Scientist: The target is the catalytic subunit of molybdopterin synthase from Hippea, or possibly one domain of it: MFDLNNELKKIKEESNKGNLGMILVHNGVVRATSKNGKPIKQMIVSYDEKKLDELIERINALDYIEKSIIWINKGKLNIGDDIMYVIMAGNRRKDLLPLFEQTIETIKNEIVKEAEE

The starting binder is an antibody Fv: VH: EVQLQESGPSLVKPSQTLSLTCSVTGDSRSIRYWSWIRKFPGNKLEYMGYISYSGSTNYHPSLKSRISITRDTSKNQHYLQLSSVTTEDTATYYCANLDNAYWGEGTLVTVSA VL: DIVLTQSPATLSVTPGDSVSLSCRASQSVGLFLHWYQQKSHESPRLLIKYAKVLESGIPSRFSGSGSGTDFTLSINSVETEDFGMYFCQQLTLYSATFGGGTKLEIK

Predicted starting complex, target first:
Amino acid sequence: MFDLNNELKKIKEESNKGNLGMILVHNGVVRATSKNGKPIKQMIVSYDEKKLDELIERINALDYIEKSIIWINKGKLNIGDDIMYVIMAGNRRKDLLPLFEQTIETIKNEIVKEAEE
Amino acid sequence: EVQLQESGPSLVKPSQTLSLTCSVTGDSRSIRYWSWIRKFPGNKLEYMGYISYSGSTNYHPSLKSRISITRDTSKNQHYLQLSSVTTEDTATYYCANLDNAYWGEGTLVTVSA
Amino acid sequence: DIVLTQSPATLSVTPGDSVSLSCRASQSVGLFLHWYQQKSHESPRLLIKYAKVLESGIPSRFSGSGSGTDFTLSINSVETEDFGMYFCQQLTLYSATFGGGTKLEIK
Repeated sequence: MFDLNNELKKIKEESNKGNLGMILVHNGVVRATSKNGKPIKQMIVSYDEKKLDELIERINALDYIEKSIIWINKGKLNIGDDIMYVIMAGNRRKDLLPLFEQTIETIKNEIVKEAEE
Repeated sequence: EVQLQESGPSLVKPSQTLSLTCSVTGDSRSIRYWSWIRKFPGNKLEYMGYISYSGSTNYHPSLKSRISITRDTSKNQHYLQLSSVTTEDTATYYCANLDNAYWGEGTLVTVSA
Repeated sequence: DIVLTQSPATLSVTPGDSVSLSCRASQSVGLFLHWYQQKSHESPRLLIKYAKVLESGIPSRFSGSGSGTDFTLSINSVETEDFGMYFCQQLTLYSATFGGGTKLEIK
């Protein structure tokens, strides 16, 4: 089980406080309906572990990133269950927001597979 | 500050293998991806490929049969090999980390008989 | 493969003019489009990341706009130091592509 509060505390405690200006959090959650309005009963989630590890490594190597964490809830998920957390900590909003958007798009399009039922 | 420097021969004969070294200095501990890019005499840039810290590579499809990118992490060096060169491979070769936009100074390689 | 088409190929201007350079992608790249400047005998220099974000140290006369397939680099009041090549670049975590470039030259 992913513990968001604990991870946020660790980032703040372990960082150089002069260089940590913001933390962005994306929490994907299983919706009750698809984008077509069709009810969803379950979602099956899988992901490419090697691609995810490479993505995390590249993001953490950026000079404006303090720390990034990506967790994906693999398996059968019910409505309201967490699909993923993407945490990105760094200094400035202008650098982080575009990367954050790109990262989420990369995860959804190239790493994660979701099957709604 | 991270610094990248290309080195190798400036002249290579057709059909030979072009071999270049990228030396990385400075605070490079977080940099895990290294790319090679070349600029042709007509000012066209071509991305050639990358190598990750784990040794995973990705090459441009047009070069896939002739290119090899390797590394020696203990020396902070990365290597480009391009086999069976022709005069069309004459270019300035750059090593780079494209994620952080760090570029070497570039080295001109001329392929000539 | 994604193809980036830059236009015009050459743009001749007088210092003080304002100009726009175009980059068109063969398929949508969202905001994952970057702009570089390269002067003679220099390495490429990043100007704009993610279509619109000015890189630190780059003069505010440079700006970027667009998303998806159509992107523009604008230079407000060109200075003599701005002449050179301009490239758009699509960068994913697994590949990169450069446009053919626009040469900005003095009239």

Numbering runs sequentially along each chain. What does the site look like?

Colleague: Every structure and binding outcome here is a computational prediction, not a measurement. The site is mostly helical, spanning target K50 to Y64 and K94 to I111, with charged residues surrounding hydrophobic ones such as L55, I59 and L99. The heavy chain meets target E54, E57, R58 and the loop around D63. The light chain covers the second stretch and also reaches L55 and R58. Each trial is compared with the parent sequence, meaning the best design so far.

Scientist: What does heavy-chain S56T/Y102P do?

Colleague: Predicted binding is reduced. In the parent sequence, heavy-chain S56 in CDR-H2 hydrogen-bonds to target E54, and Y102 in CDR-H3 to target D63. Proline cannot donate that bond and restricts the backbone, while threonine keeps a hydroxyl. The variant has no reliable placement on the target, though, so the cause is uncertain. The parent sequence stays.

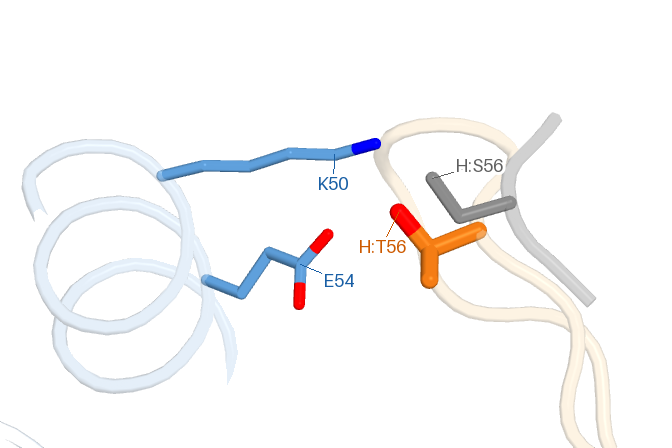
Heavy-chain S56T is laid onto the parent's pose near target K50 and E54, with the old side chain gray, the new one orange and target residues blue. The close-ups each come from a single predicted structure, whose polar contacts are dashed; only those that persist from model to model count as bonds in the text.

Scientist: And heavy-chain Y33R with light-chain Y94W?

Colleague: This pair reduces predicted binding and is dropped. Heavy-chain Y33 in CDR-H1 rests against target R58, and light-chain Y94 in CDR-L3 against target T106 and E110. An arginine might be repelled by R58, but the modelled complex is too uncertain to show new contacts or separate the substitutions.

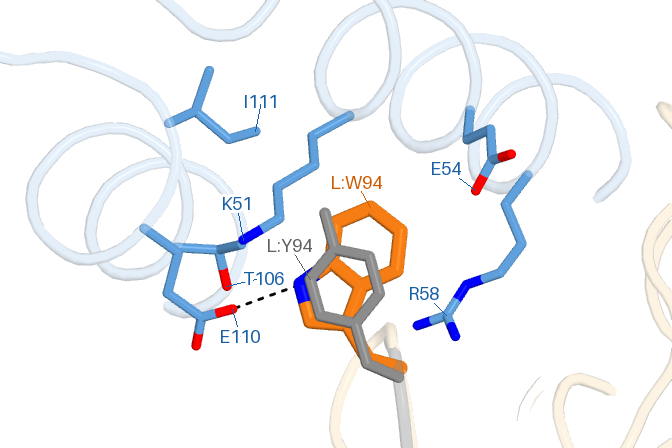
Light-chain Y94W is shown with target K51, E54, R58, T106, E110 and I111.

Scientist: What about light-chain G30K?

Colleague: Predicted binding is greatly improved. The glycine in CDR-L1 has no consistent contact, whereas lysine lies along target E105 and forms a salt bridge with it. A long, positive side chain seems to recruit a previously unused acid. Heavy-chain N100 also gains a hydrogen bond to the backbone of target A61. This becomes the parent sequence.

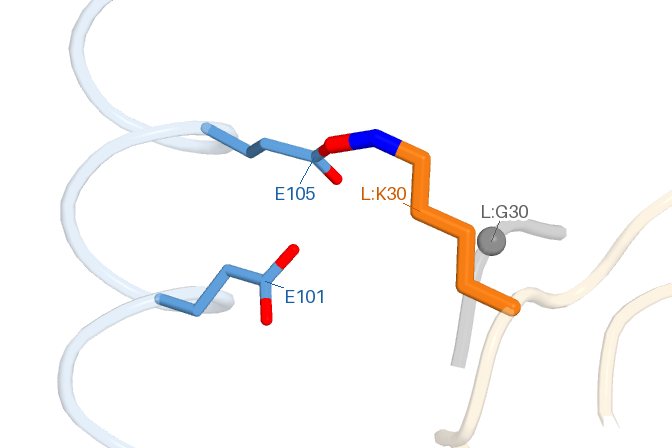
Light-chain G30K is shown with target E101 and E105.

Scientist: How does light-chain L93D fare?

Colleague: It sharply reduces predicted binding. The CDR-L3 leucine nestles against target L55, R58 and T106, and its backbone hydrogen-bonds to R58. Aspartate loses all of that and puts a negative charge near target E110. Light-chain Y94 also trades its contact with E110 for one with R58. Lost hydrophobic contact and repulsion probably both count, and the leucine stays.

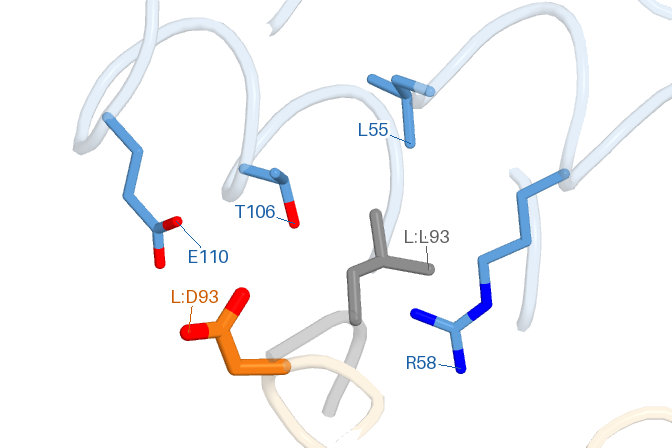
Light-chain L93D is shown with target L55, R58, T106 and E110.

Scientist: What happens with heavy-chain Y33F and light-chain Y94W?

Colleague: Predicted binding is improved, and both enter the parent sequence. Without its hydroxyl, the ring at heavy-chain 33 touches target E54 and E57 as well as R58. The light-chain tryptophan loses target T106 but reaches K51 and hydrogen-bonds to E110, as its ring NH allows. Neither earns the credit alone. Tryptophan is evidently acceptable here, which casts suspicion on the earlier heavy-chain Y33R, although that trial also lacked light-chain K30.

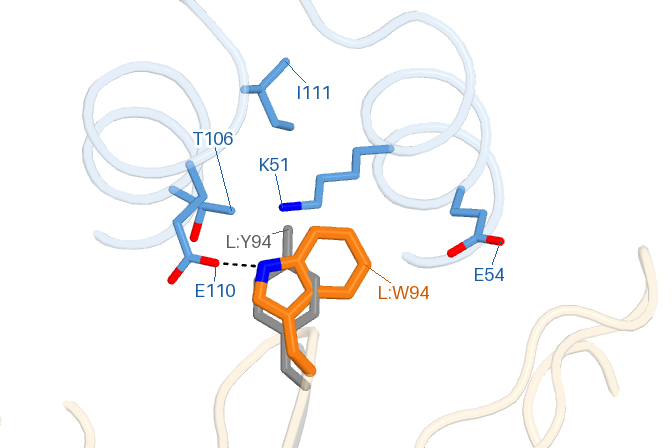
Light-chain Y94W is shown with target K51, E54, T106, E110 and I111.

Scientist: What comes of heavy-chain D99N?

Colleague: Predicted binding is strongly reduced. The CDR-H3 aspartate forms a salt bridge with target R58. Asparagine, similar in size but neutral, offers only a hydrogen bond there, plus contact with target L62. Light-chain Y50 also loses a hydrogen bond to target Q102, and light-chain W94 shifts its contacts. The charge appears to be what matters, so D99 is retained.

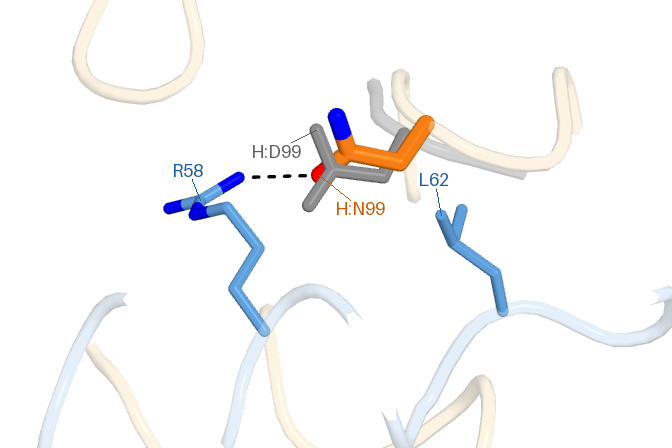
Heavy-chain D99N is shown with target R58 and L62.

Scientist: And heavy-chain S52A with light-chain F32D?

Colleague: That leaves predicted binding essentially unchanged. The CDR-H2 serine only grazes target E54, and alanine makes no lasting contact. In CDR-L1, phenylalanine lies against target E101 and Q102, while aspartate hydrogen-bonds to Q102. The polar bond may compensate for the ring, as may added contacts from light-chain K30 and W94. The parent sequence is kept.

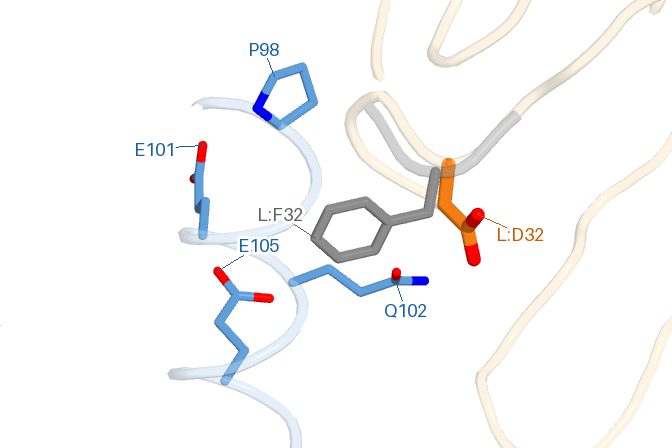
Light-chain F32D is shown with target P98, E101, Q102 and E105.

Scientist: What about heavy-chain S54D with light-chain L93F?

Colleague: Together they improve predicted binding, and both are carried forward. The CDR-H2 serine has no stable partner, but aspartate forms a salt bridge with target K50. The light-chain phenylalanine keeps the leucine's contacts and extends to target I59, L99 and Q102, apparently filling the space between the helices more fully. Heavy-chain Y53 also gains contact with target E57. This trial cannot apportion the benefit.

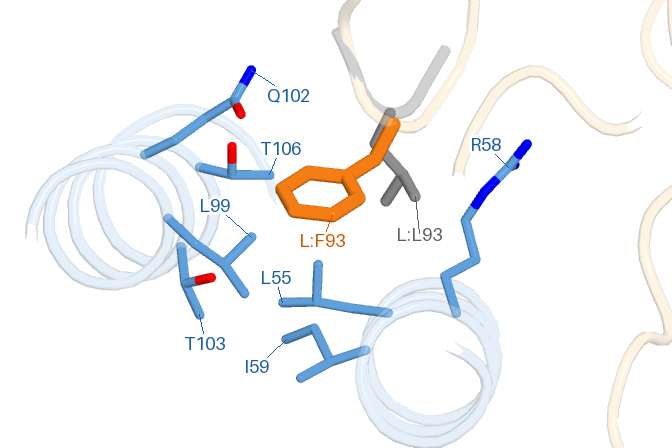
Light-chain L93F is shown with target L55, R58, I59, L99, Q102, T103 and T106.

Scientist: What does heavy-chain F33Y with light-chain F93A give?

Colleague: Predicted binding is greatly reduced, so neither is adopted. The heavy-chain tyrosine retains target R58 but loses E54 and E57. The light-chain alanine keeps only the backbone hydrogen bond to R58, giving up all the ring's packing. An emptied hydrophobic pocket is a plausible cost, though both positions lose contact.

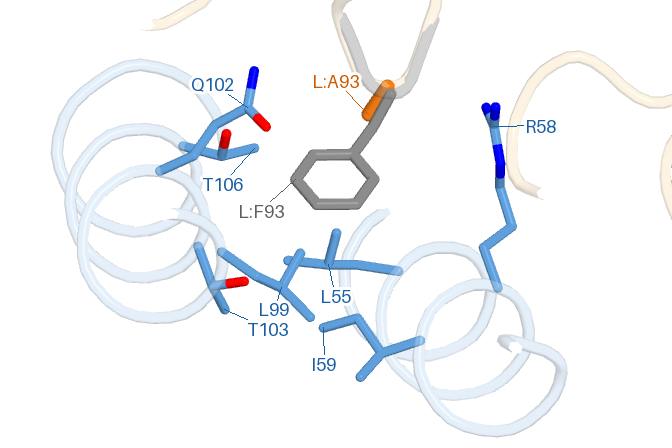
Light-chain F93A is shown with target L55, R58, I59, L99, Q102, T103 and T106.

Scientist: And heavy-chain D54W with light-chain F93Y?

Colleague: Here predicted binding is reduced. The heavy-chain tryptophan leans on target E54 but sacrifices the salt bridge to K50. The hydrogen bond to E54 from heavy-chain Y50 gives way to one from S56. The light-chain tyrosine gains a hydrogen bond to target T103 but loses L99 and Q102. The new contacts seem not to repay the old, and the parent sequence stands.

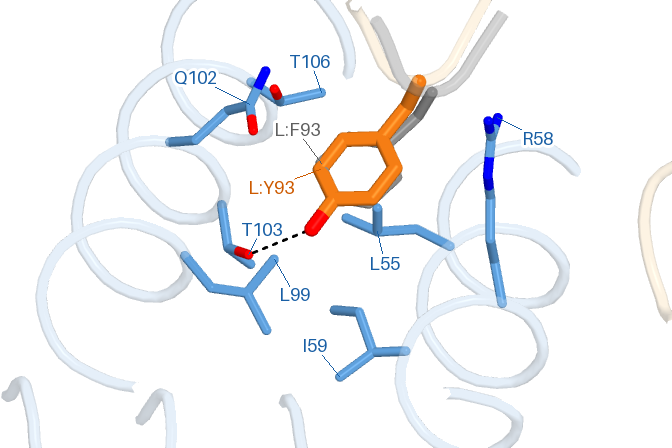
Light-chain F93Y is shown with target L55, R58, I59, L99, Q102, T103 and T106.

Scientist: How about heavy-chain S52Y/S56L?

Colleague: The pair reduces predicted binding and is set aside. Where heavy-chain S52 makes only glancing contact, tyrosine presses against target K50, E54 and E57 and hydrogen-bonds to E57. However, heavy-chain F33 and Y53 lose their contacts with E57, and leucine cannot make the hydrogen bond that S56 now has with K50. The new ring may simply displace useful neighbors.

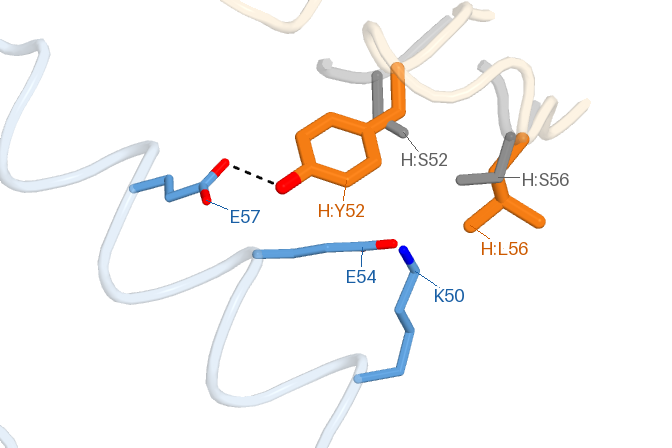
Heavy-chain S52Y/S56L is shown with target K50, E54 and E57.

Scientist: What happens with heavy-chain D54S and light-chain K30L?

Colleague: Predicted binding is reduced, and both charged residues stay in the parent sequence. Serine loses the salt bridge to target K50. Leucine still touches target E105 but cannot pair with its charge. This suggests that at least one of these bridges matters, although heavy-chain Y53 also loses contact with target E57.

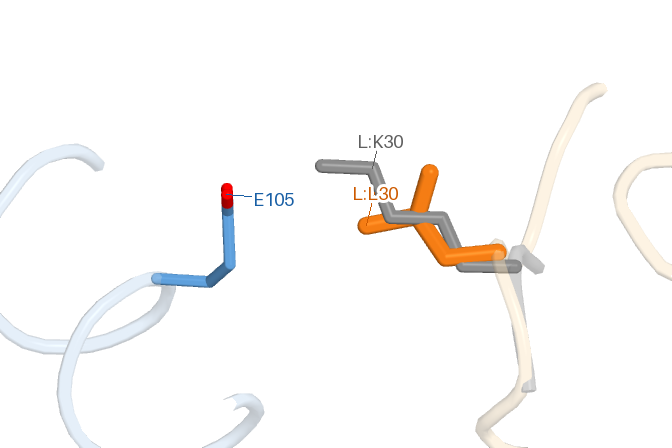
Light-chain K30L is shown with target E105.

Scientist: And heavy-chain S52R/Y102L?

Colleague: It reduces predicted binding and is not kept. Arginine goes beyond the serine's light touch, contacting target E54 and forming a salt bridge with E57, but it sits near the positive K50. Leucine loses the tyrosine's hydrogen bond to target D63. Heavy-chain N100 also lets go of target A61 and L62, and heavy-chain F33 of E57. Repulsion and a looser hold on the loop could each outweigh the new bridge.

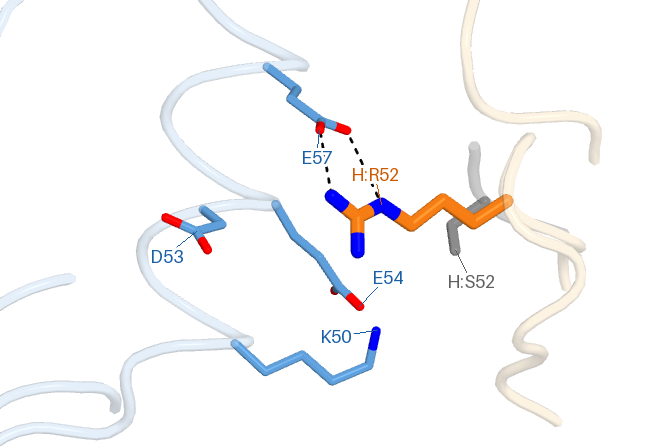
Heavy-chain S52R is shown with target K50, D53, E54 and E57.

Scientist: What about heavy-chain Y50R with light-chain F93L?

Colleague: Predicted binding is heavily reduced. In CDR-H2, arginine turns the tyrosine's hydrogen bond with target E54 into a salt bridge, but brings positive charge near target R58. The light-chain leucine keeps target L55 and R58 while losing I59, L99, Q102 and T106. Light-chain L91 also loses its backbone bond to Q102. Leucine serves in earlier parent sequences, so the arginine may well contribute to so large a drop. Neither is retained.

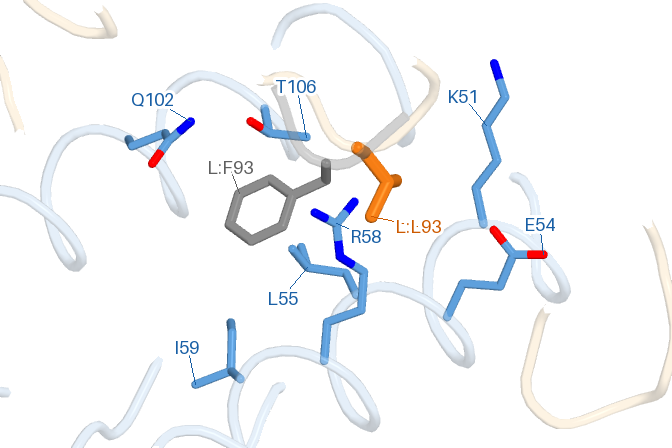
Light-chain F93L is shown with target K51, E54, L55, R58, I59, Q102 and T106.

Scientist: How does heavy-chain R32E/Y102R fare?

Colleague: Predicted binding is about the same. The CDR-H1 arginine only brushes target E57 in this parent sequence, and glutamate places a like charge beside it. At heavy-chain 102, arginine replaces the hydrogen bond to target D63 with a salt bridge. A gain and a penalty may cancel, or both may be small. The parent sequence stays.

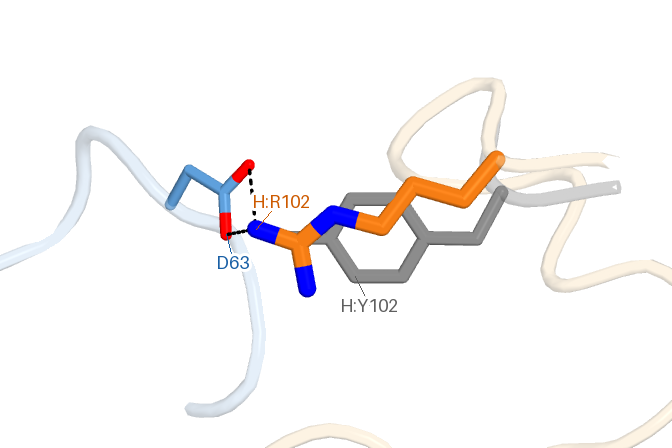
Heavy-chain Y102R is shown with target D63.

Scientist: Which design is best overall?

Colleague: The one with heavy-chain Y33F/S54D and light-chain G30K/L93F/Y94W. Its interface is confidently modelled, and predicted binding is greatly improved over the start. Its sequence is: VH: EVQLQESGPSLVKPSQTLSLTCSVTGDSRSIRFWSWIRKFPGNKLEYMGYISYDGSTNYHPSLKSRISITRDTSKNQHYLQLSSVTTEDTATYYCANLDNAYWGEGTLVTVSA VL: DIVLTQSPATLSVTPGDSVSLSCRASQSVKLFLHWYQQKSHESPRLLIKYAKVLESGIPSRFSGSGSGTDFTLSINSVETEDFGMYFCQQLTFWSATFGGGTKLEIK

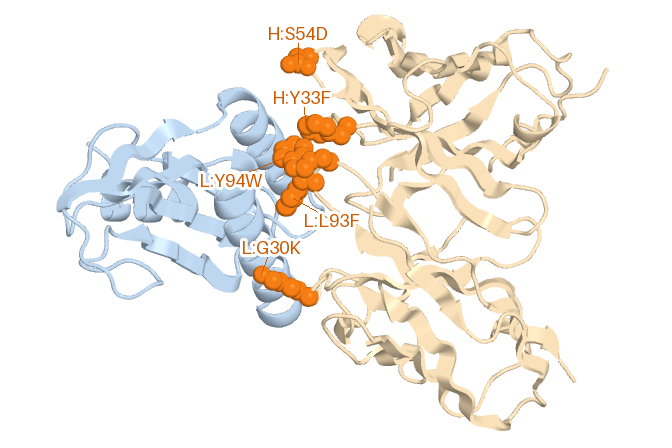
The final complex is shown with the target pale blue, the binder pale orange and side chains that differ from the start as orange spheres.

Scientist: So what does this target want from a binder?

Colleague: The predictions favor a hydrophobic center surrounded by matched charges. The clearest evidence, from single substitutions, supports lysine at light-chain 30 for target E105, aspartate at heavy-chain 99 for target R58, and a hydrophobic residue over an acid at light-chain 93. Paired substitutions point to phenylalanine there, reaching target L55, I59 and L99. They also support phenylalanine at heavy-chain 33, tryptophan at light-chain 94, aspartate at heavy-chain 54 for target K50, and a hydrogen-bond donor at heavy-chain 102 for target D63.

The predictions disfavor shrinking light-chain 93, neutralizing heavy-chain D99 and, less certainly, crowding heavy-chain 52 or placing arginine near target K50 or R58. Acids and bases sit close together on this surface, so a new charge needs to suit its neighbors as well as its partner.